# Shaping a nanobody for an HxlR-type domain

## The starting design and how it sits

The target is the HTH hxlR-type domain-containing protein from Nitrosomonadaceae, shown here as a sequence that may be one domain of it. HxlR-type proteins are generally DNA-binding transcription regulators.

Target sequence: MDKQDQIYRSLCPVSCALDILGDKWTLLVLRDIIFMRKRYFREFLVSSEKIASNILSDRLKKLEAADIILRRQDPHNERRIIYAVTEKGLDLIPTILELLRWGAKYEVENSKHDELIRQFDLNPQILIAEIRSSLLIGRI

The binder is a nanobody, a single antibody domain that grips with three loops, CDR1, CDR2 and CDR3.

Starting binder sequence: EVKLVESGGGLVQPGGSLRLSCAASGSIRMLLYMGWYRQTPGKQRDLVADINPMFSTRYGDSVKGRFTISRDNTKNTVYLQMNSLKPEDTAVYYCYGYRSEDRQYWGQGTQVTVSS

Modelled complex:
């Protein structure tokens, strides 16, 4: 996506990222593609956060326009659209993991994710690399 | 050197239940995916179930609704609860672990037999 097609509030990189990612749904859709192995629209609808279909549709379009995800027809079922993460989108793995760590530290006691966070603390680059390389296991 | 140690399995009547477990030893780092495949004579290994550290699960179509996979990340152990067993579930069940494309691990296999 050409930066000239986006109108940013400022040139601060944090602000620019929030203009794309800064709502309560967008990073959860990425969590679902990257960590929960969801690919189809209907799978995203069954999230625990109960996203409405019109909101999901809008957020998927926004992510596609930002070149964070791509869509294509399922080669085994032409009625289905598959959503997949791009290399730009994969660079958000550490961002989601840091958000998980922060939320577990301050907002959620006795999180079931505590061991994952401990492993992330021990060696973040190895965990990130393993997640990046594992994406789409058994889907090629 | 990661080693997968399986337990459970055996003979059960149709409609019965079994619980398999598999512990990864030899590493303090958890495996990214752990799960189970099964193999009947003359066929390839088929996915039964797997699970990642964020508890995302995947099931083979023939076991959905009957089998439940779970994982204890602190023990690096995966469990497969098999309910409503059918004769078609008879197979050797292999524990499977994934770290990367070149670091995949298999258990020795345990026989599950569903017969009256």
């Amino acid at each position: 996506m050409d930066k000239q097609d986006q109108i940013y509030r400022s040139l601060c990189p944090v602000s620019c990222a929030l203009d794309i990612l800064g709502d309560k749904w967008t990073l959860l859709v990425l969590r679902d593609i990257i960590f929960m192995r969801k690919r189809y629209f209907r799978e995203f609808l069954v999230s625990s956060e109960k996203i409405a279909s019109n909101i999901l549709s809008d957020r998927l379009k926004k992510l596609e326009a930002a070149d964070i995800i791509l869509r294509r027809q399922d080669p085994h079922n032409e009625r289905r659209i598959i959503y997949a993460v791009t290399e730009k989108g994969l660079d958000l793995i550490p961002t989601i993991l840091e958000l998980l760590r922060w939320g577990a530290k301050y907002e959620v006691e006795n999180s079931k994710h505590d061991e994952l966070i401990r492993q992330f603390d021990l060696n973040p680059q190895i965990l990130i690399a393993e997640i990046r390389s594992s994406l789409l296991i058994g889907r090629i | 050197e990661v080693k997968l140690v399986e337990s459970g399995g055996g003979l059960v009547q149709p409609g019965g239940s079994l619980r398999l477990s598999c512990a990864a030893s030899g590493s303090i780092r958890m495996l990214l995916y752990m799960g189970w495949y099964r193999q009947t004579p003359g066929k390839q290994r088929d996915l039964v179930a797997d699970i990642n550290p964020m508890f995302s699960t995947r099931y083979g179509d023939s076991v959905k609704g009957r089998f439940t996979i779970s994982r204890d990340n602190t023990k690096n152990t995966v469990y497969l609860q098999m309910n409503s067993l059918k004769p078609e579930d008879t197979a050797v069940y292999y524990c499977y672990g994934y770290r990367s494309e070149d670091r995949q691990y298999w258990g020795q296999g345990t026989q599950v037999t569903v017969s009256s």

Residues are numbered sequentially along each chain. Every structure and outcome below is a model's prediction: plausible, but not tested by experiment.

The nanobody sits across several target helices and the loops beside them. In CDR1, the binder's Arg29 and, in CDR3, its Arg99 both form salt bridges with the target's Glu130. Met30 and Leu32 lie against the helices, and Tyr33 against the target's Arg37. In CDR2, Asp50 pairs with Arg37, the side chain of Asn52 hydrogen-bonds to the backbone of Phe35, and Met54 rests on Phe35 and Leu116. Ser56 hydrogen-bonds to both Met36 and Arg37. Arg58 also lies near Arg37, placing two positive charges close together. Tyr98 in CDR3 covers Ser134 and Ile137.

Each trial mutates the template, meaning the best design so far.

## Arginine 99 and its surroundings

Trial 1 makes the mutation R99Q in CDR3. It is predicted to impair binding severely, so the template stays as it was. Arg99 begins with a salt bridge to the target's Glu130; with Gln99 the model finds no placement it trusts, so new contacts can't be read. A likely reason is charge: glutamine is polar but neutral, and cannot replace the salt bridge.

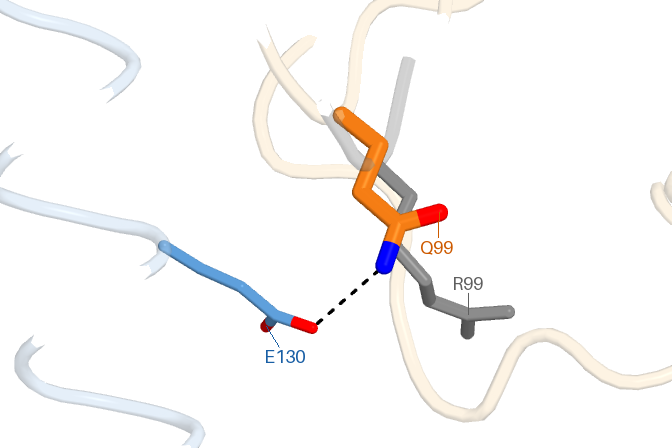
R99Q near the target's Glu130, with the old side chain in gray, the new one in orange and the target in blue. Throughout, dashed lines are the polar contacts of just the one model drawn; a bond that most other predictions lack is treated as absent in the text.

Trial 2 combines P53R/S56A in CDR2 with Y98H in CDR3. The set is computed to be highly unfavorable, and the template is kept. Pro53 starts with only slight contact with His113 and Leu116, while Ser56 bonds to Met36 and Arg37, and Tyr98 covers Ser134 and Ile137. No reliable placement emerges for the triple mutant. Alanine cannot make serine's side-chain hydrogen bonds, which may contribute, but the three effects cannot be separated.

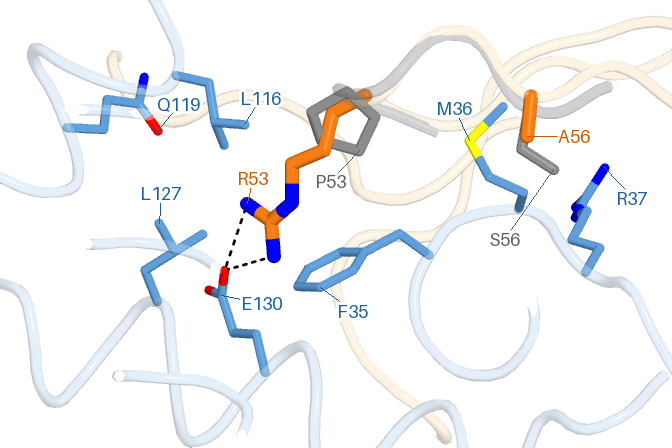
P53R and S56A near the target's Phe35, Met36, Arg37, Leu116, Gln119, Leu127 and Glu130.

Trial 3 returns to a single position with R99N. It is predicted to bind worse, and the template is unchanged. The nanobody settles in a different pose, in which Asn99 has no steady contact with the target. Like glutamine, asparagine lacks the positive charge that pairs with Glu130, which probably matters here too.

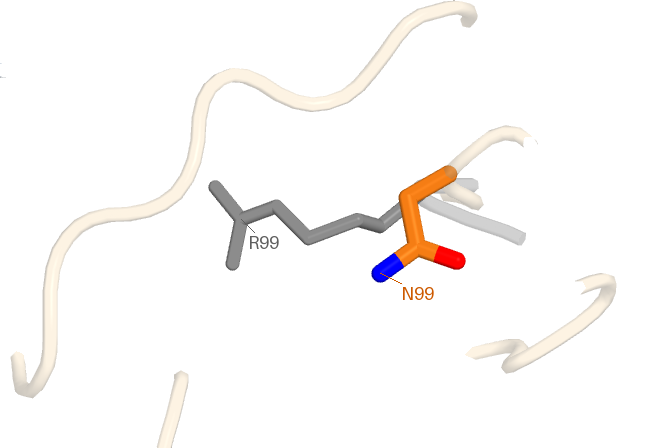
R99N, with the old binder laid onto the new pose and no target residue close enough to be drawn.

## The middle of CDR2 and the tyrosines of CDR3

Trial 4 joins Y33L in CDR1 with M54F/R58I in CDR2. Together they are predicted to improve binding, and all three pass into the template. Phe54 keeps Met54's contacts with the target's Phe35 and Leu116 and adds Leu97 and Ile131. Ile58 still lies on Arg37, now without a like charge, while Leu33 touches the target only lightly. In CDR3, Tyr96 gains a hydrogen bond to Arg139 and Tyr98 one to Ser134, though Ile28's backbone bond to Gln119 is lost. Greater hydrophobic contact and less charge repulsion could both help, but the trial does not show which mutation matters most.

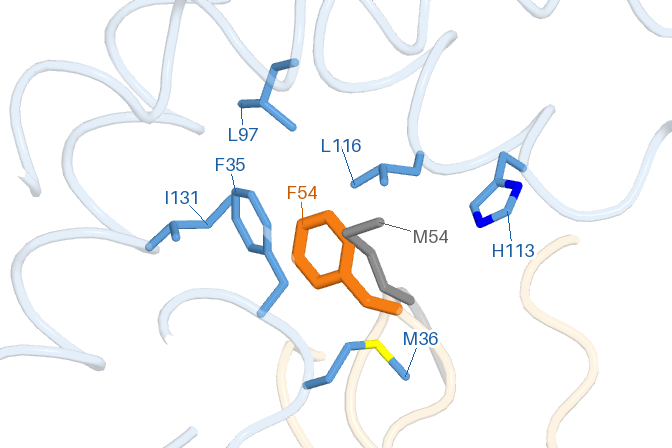
M54F near the target's Phe35, Met36, Leu97, His113, Leu116 and Ile131.

Trial 5 changes three CDR3 residues, Y96R/Y98F/Q104S. The set is predicted to be harmless, with affinity about the same, and it is not carried forward. Arg96 replaces a hydrogen bond to the target's Arg139 with a like charge nearby, and Glu101 loses its salt bridge to that same residue. Phe98 gives up the bond to Ser134 but still covers Ile137 and Arg139. Ser104 loses a contact that was already slight. Perhaps the aromatic ring at 98 offsets some of these losses; the contacts alone do not settle it.

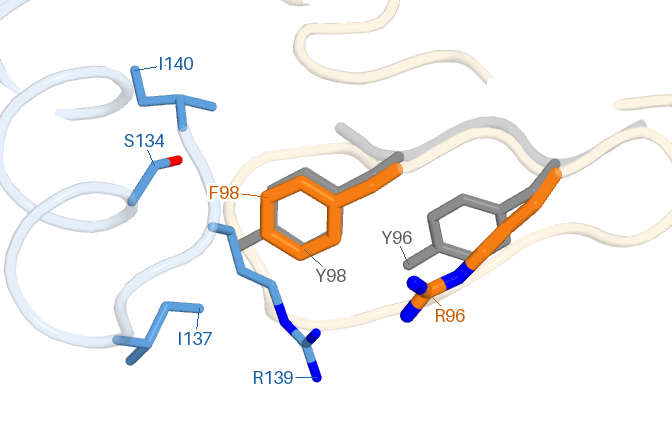
Y96R and Y98F near the target's Ser134, Ile137, Arg139 and Ile140.

Trial 6 makes F54W in CDR2. It is computed to be neutral, neither clearly favorable nor unfavorable, and Phe54 stays in the template. Trp54 still rests on the target's Phe35, Leu116 and Ile131 but loses Leu97. Both side chains are large and aromatic, which may be why the exchange changes so little.

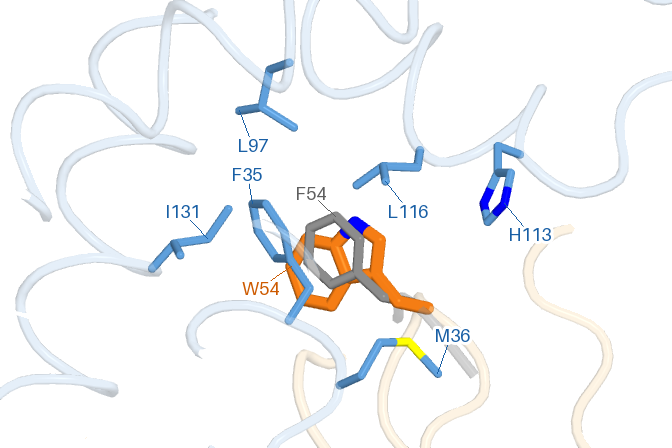
F54W near the target's Phe35, Met36, Leu97, His113, Leu116 and Ile131.

## CDR1 and the polar side chains of CDR2

Trial 7 combines L32Q/L33V in CDR1 with S56G in CDR2. The set is expected to reduce affinity sharply, and the template stands. Before the change, Leu32 lies against the target's Glu130, Leu33 makes light contact, and Ser56 bonds to Met36 and Arg37. Afterwards no dependable pose is found. Glycine has no side chain with which to keep serine's bonds, a possible cause, but blame cannot be assigned within the trio.

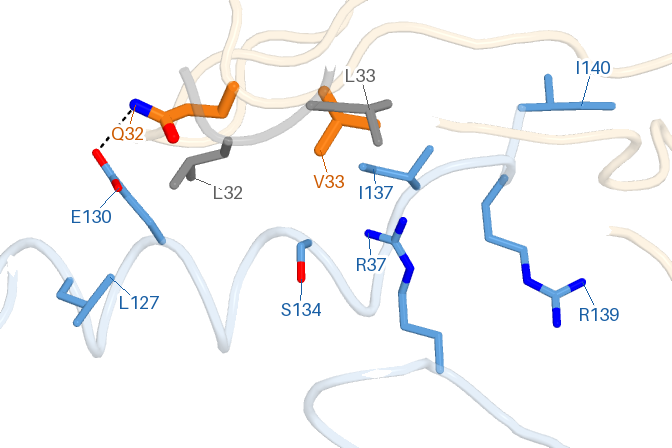
L32Q and L33V near the target's Arg37, Leu127, Glu130, Ser134, Ile137, Arg139 and Ile140.

Trial 8 makes N52H in CDR2. This single mutation is predicted to be very harmful, and Asn52 remains. Its side chain hydrogen-bonds to the backbone of the target's Phe35; with His52 the model reaches no trustworthy pose. Histidine is also polar but bulkier, so it may not fit where asparagine does.

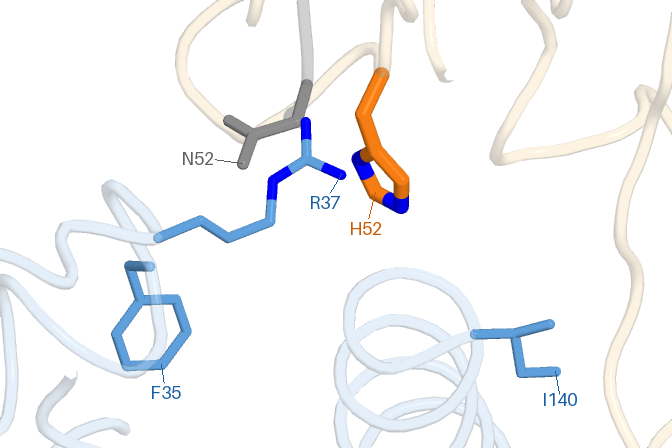
N52H near the target's Phe35, Arg37 and Ile140.

Trial 9 brings together L32I in CDR1 and P53I/S56P in CDR2. The combination is predicted to bind much worse, leaving the template as it was. Leu32 and Pro53 have modest contacts to lose, with Glu130 and Leu116 respectively, whereas Ser56 has its bonds to Met36 and Arg37. Once again the placement is too uncertain to interpret. Proline cannot supply serine's side-chain hydrogen bonds, which may weigh on the result, though the other two mutations could contribute.

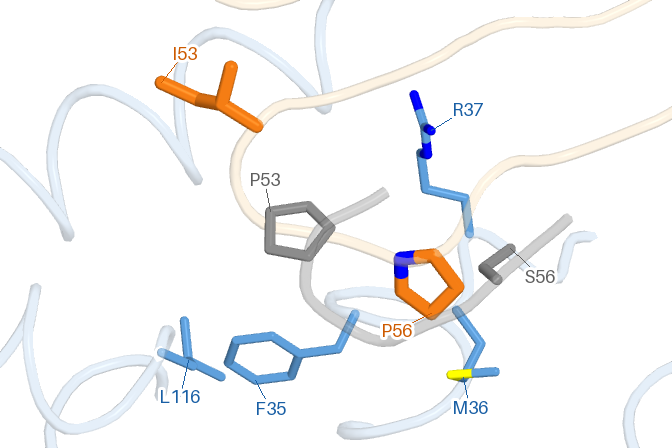
P53I and S56P near the target's Phe35, Met36, Arg37 and Leu116.

Trial 10 makes L32F in CDR1. It is expected to enhance affinity, and Phe32 joins the template. Leu32 reaches only Glu130, while Phe32 covers Leu127, Glu130, Ile131 and Ser134. Tyr98 now hydrogen-bonds to Ser133 instead of Ser134 and lies on Ile137, while Tyr96 loses its bond to Arg139. The larger aromatic side chain probably helps by covering more of this mostly hydrophobic surface.

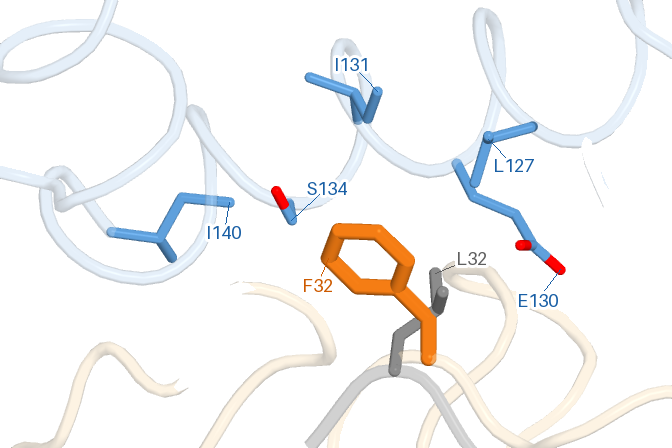
L32F near the target's Leu127, Glu130, Ile131, Ser134 and Ile140.

## Proline 53 and serine 56

Trial 11 combines P53R in CDR2 with S100T/E101V in CDR3. It is computed to be strongly unfavorable, and none of the three is kept. Arg53 gains a salt bridge to the target's Glu130 and contacts with Leu116, Gln119 and Leu127, while Phe32 loses Leu127. Thr100 and Val101 touch Ser133 as lightly as the residues they replace. The new arginine may disturb Phe32's place, but the combination leaves this unproven.

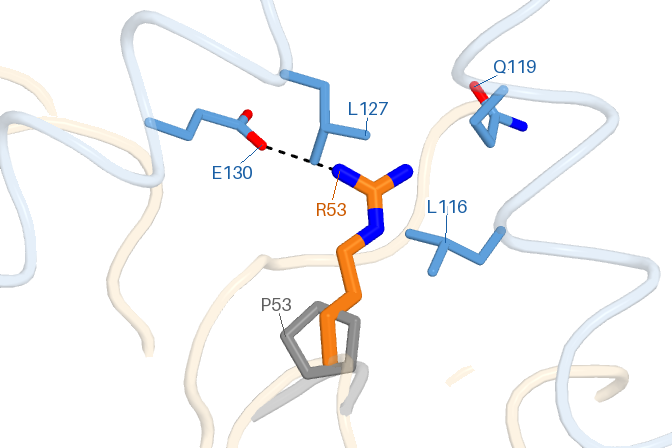
P53R near the target's Leu116, Gln119, Leu127 and Glu130.

Trial 12 pairs P53R/S56G in CDR2 with Y98L in CDR3. The set is predicted to impair binding greatly, so the template does not change. Arg53 bonds to Gln119 and Glu130, yet Phe32 again loses Leu127. Gly56 keeps only a backbone hydrogen bond to Arg37, and Leu98 still covers Ile137 but loses the bond to Ser133. Leucine lacks tyrosine's hydroxyl group, so that last loss is expected; its share of the harm is unknown.

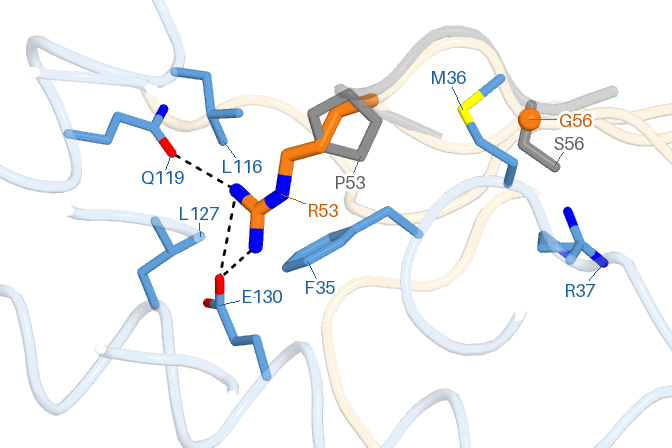
P53R and S56G near the target's Phe35, Met36, Arg37, Leu116, Gln119, Leu127 and Glu130.

Trial 13 joins P53R in CDR2 to S100T/D102R in CDR3. It is predicted to be severely harmful, and the template is retained. Arg53 once more reaches Glu130 and Leu116 while Phe32 loses Leu127. Thr100 makes only light contact, and residue 102 has no steady contact before or after. Glu101's backbone gains a hydrogen bond to Ser133, evidently without rescuing the design. Crowding around Phe32 remains a possible reason.

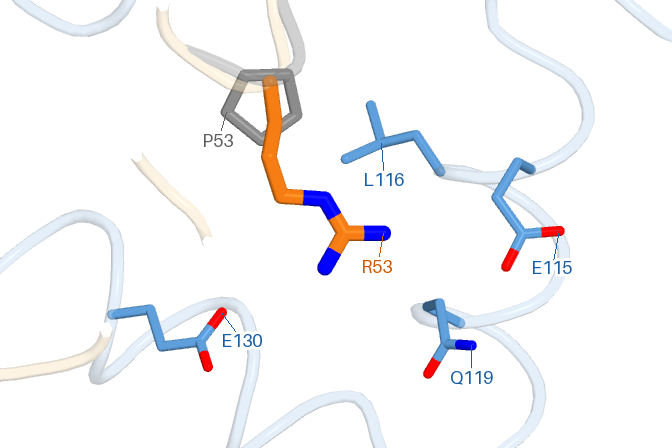
P53R near the target's Glu115, Leu116, Gln119 and Glu130.

Trial 14 makes P53R alone. It is expected to reduce affinity substantially, and Pro53 stays. Arg53 forms a salt bridge with Glu130 and lies on Leu116 and Leu127, but Phe32 loses Leu127. Since Arg29 already pairs with Glu130, the added charge may bring little that offsets the disturbance.

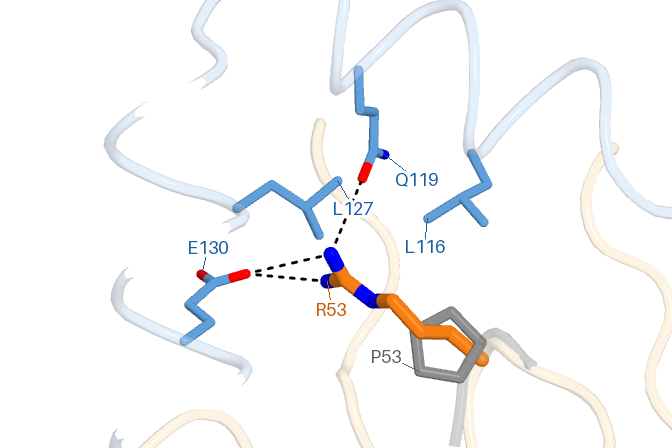
P53R near the target's Leu116, Gln119, Leu127 and Glu130.

Trial 15 makes S56G alone. It is predicted to bind far worse, and Ser56 is kept. Its hydrogen bonds to Met36 and Arg37 disappear, leaving Gly56 with slight contact with Arg37. The pose shifts: Phe54 and Phe55 gain contacts, but Arg29 loses Ile126 and Met30 loses Leu116 and Gln119. Without a side chain at 56, the loop probably loses an anchor that the new contacts do not replace.

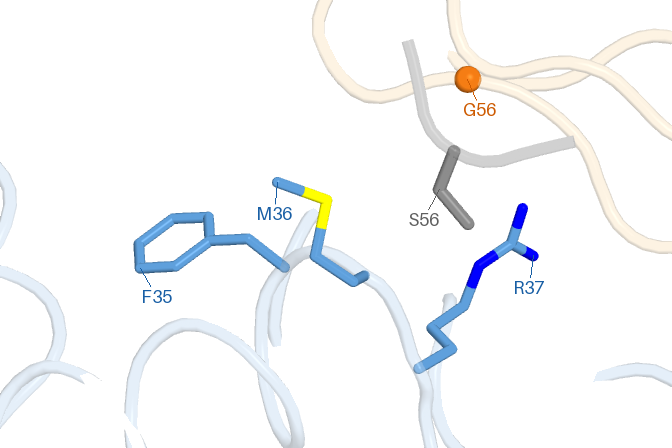
S56G near the target's Phe35, Met36 and Arg37.

The best design therefore carries Y33L/M54F/R58I and L32F, and is predicted to bind far better than the starting nanobody.

Final binder sequence: EVKLVESGGGLVQPGGSLRLSCAASGSIRMLFLMGWYRQTPGKQRDLVADINPFFSTIYGDSVKGRFTISRDNTKNTVYLQMNSLKPEDTAVYYCYGYRSEDRQYWGQGTQVTVSS

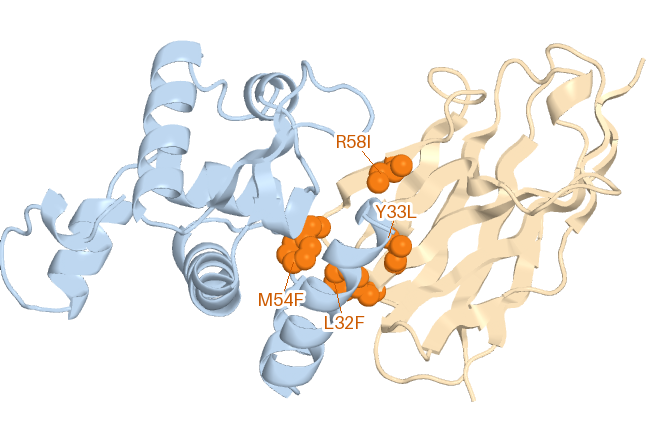
The whole final complex, with the target in pale blue, the binder in pale orange and the side chains that differ from the start as orange spheres.

## What this target wants from a binder

The predictions favor large aromatic side chains over the hydrophobic helices. Phenylalanine at 32 is supported by its own trial. At 54, phenylalanine arrives with two other mutations, and tryptophan does about as well. Position 98 seems to suit an aromatic residue: phenylalanine is tolerated, while histidine and leucine appear only in harmful combinations.

Around Phe35, Met36 and Arg37, small polar side chains carry the interface. Asn52 and Ser56 are best left alone, since N52H and S56G each do great harm by themselves. Asp50 supplies a negative charge for Arg37, though it is never varied. Near that same arginine, the uncharged Ile58 looks preferable to Arg58, with the caution that R58I is never tested alone.

Glu130 calls for a positive charge, but its position matters. Arg29 pairs with it throughout the readable models, though it is never mutated. Arg99 matters in the starting design, where both neutral replacements do harm; in the final model it is no longer a main contact, so its value there is less certain. Arginine at 53 is the one to avoid: it reaches Glu130, yet is predicted to weaken binding greatly even on its own. A new salt bridge is worth little if it disturbs contacts that already work.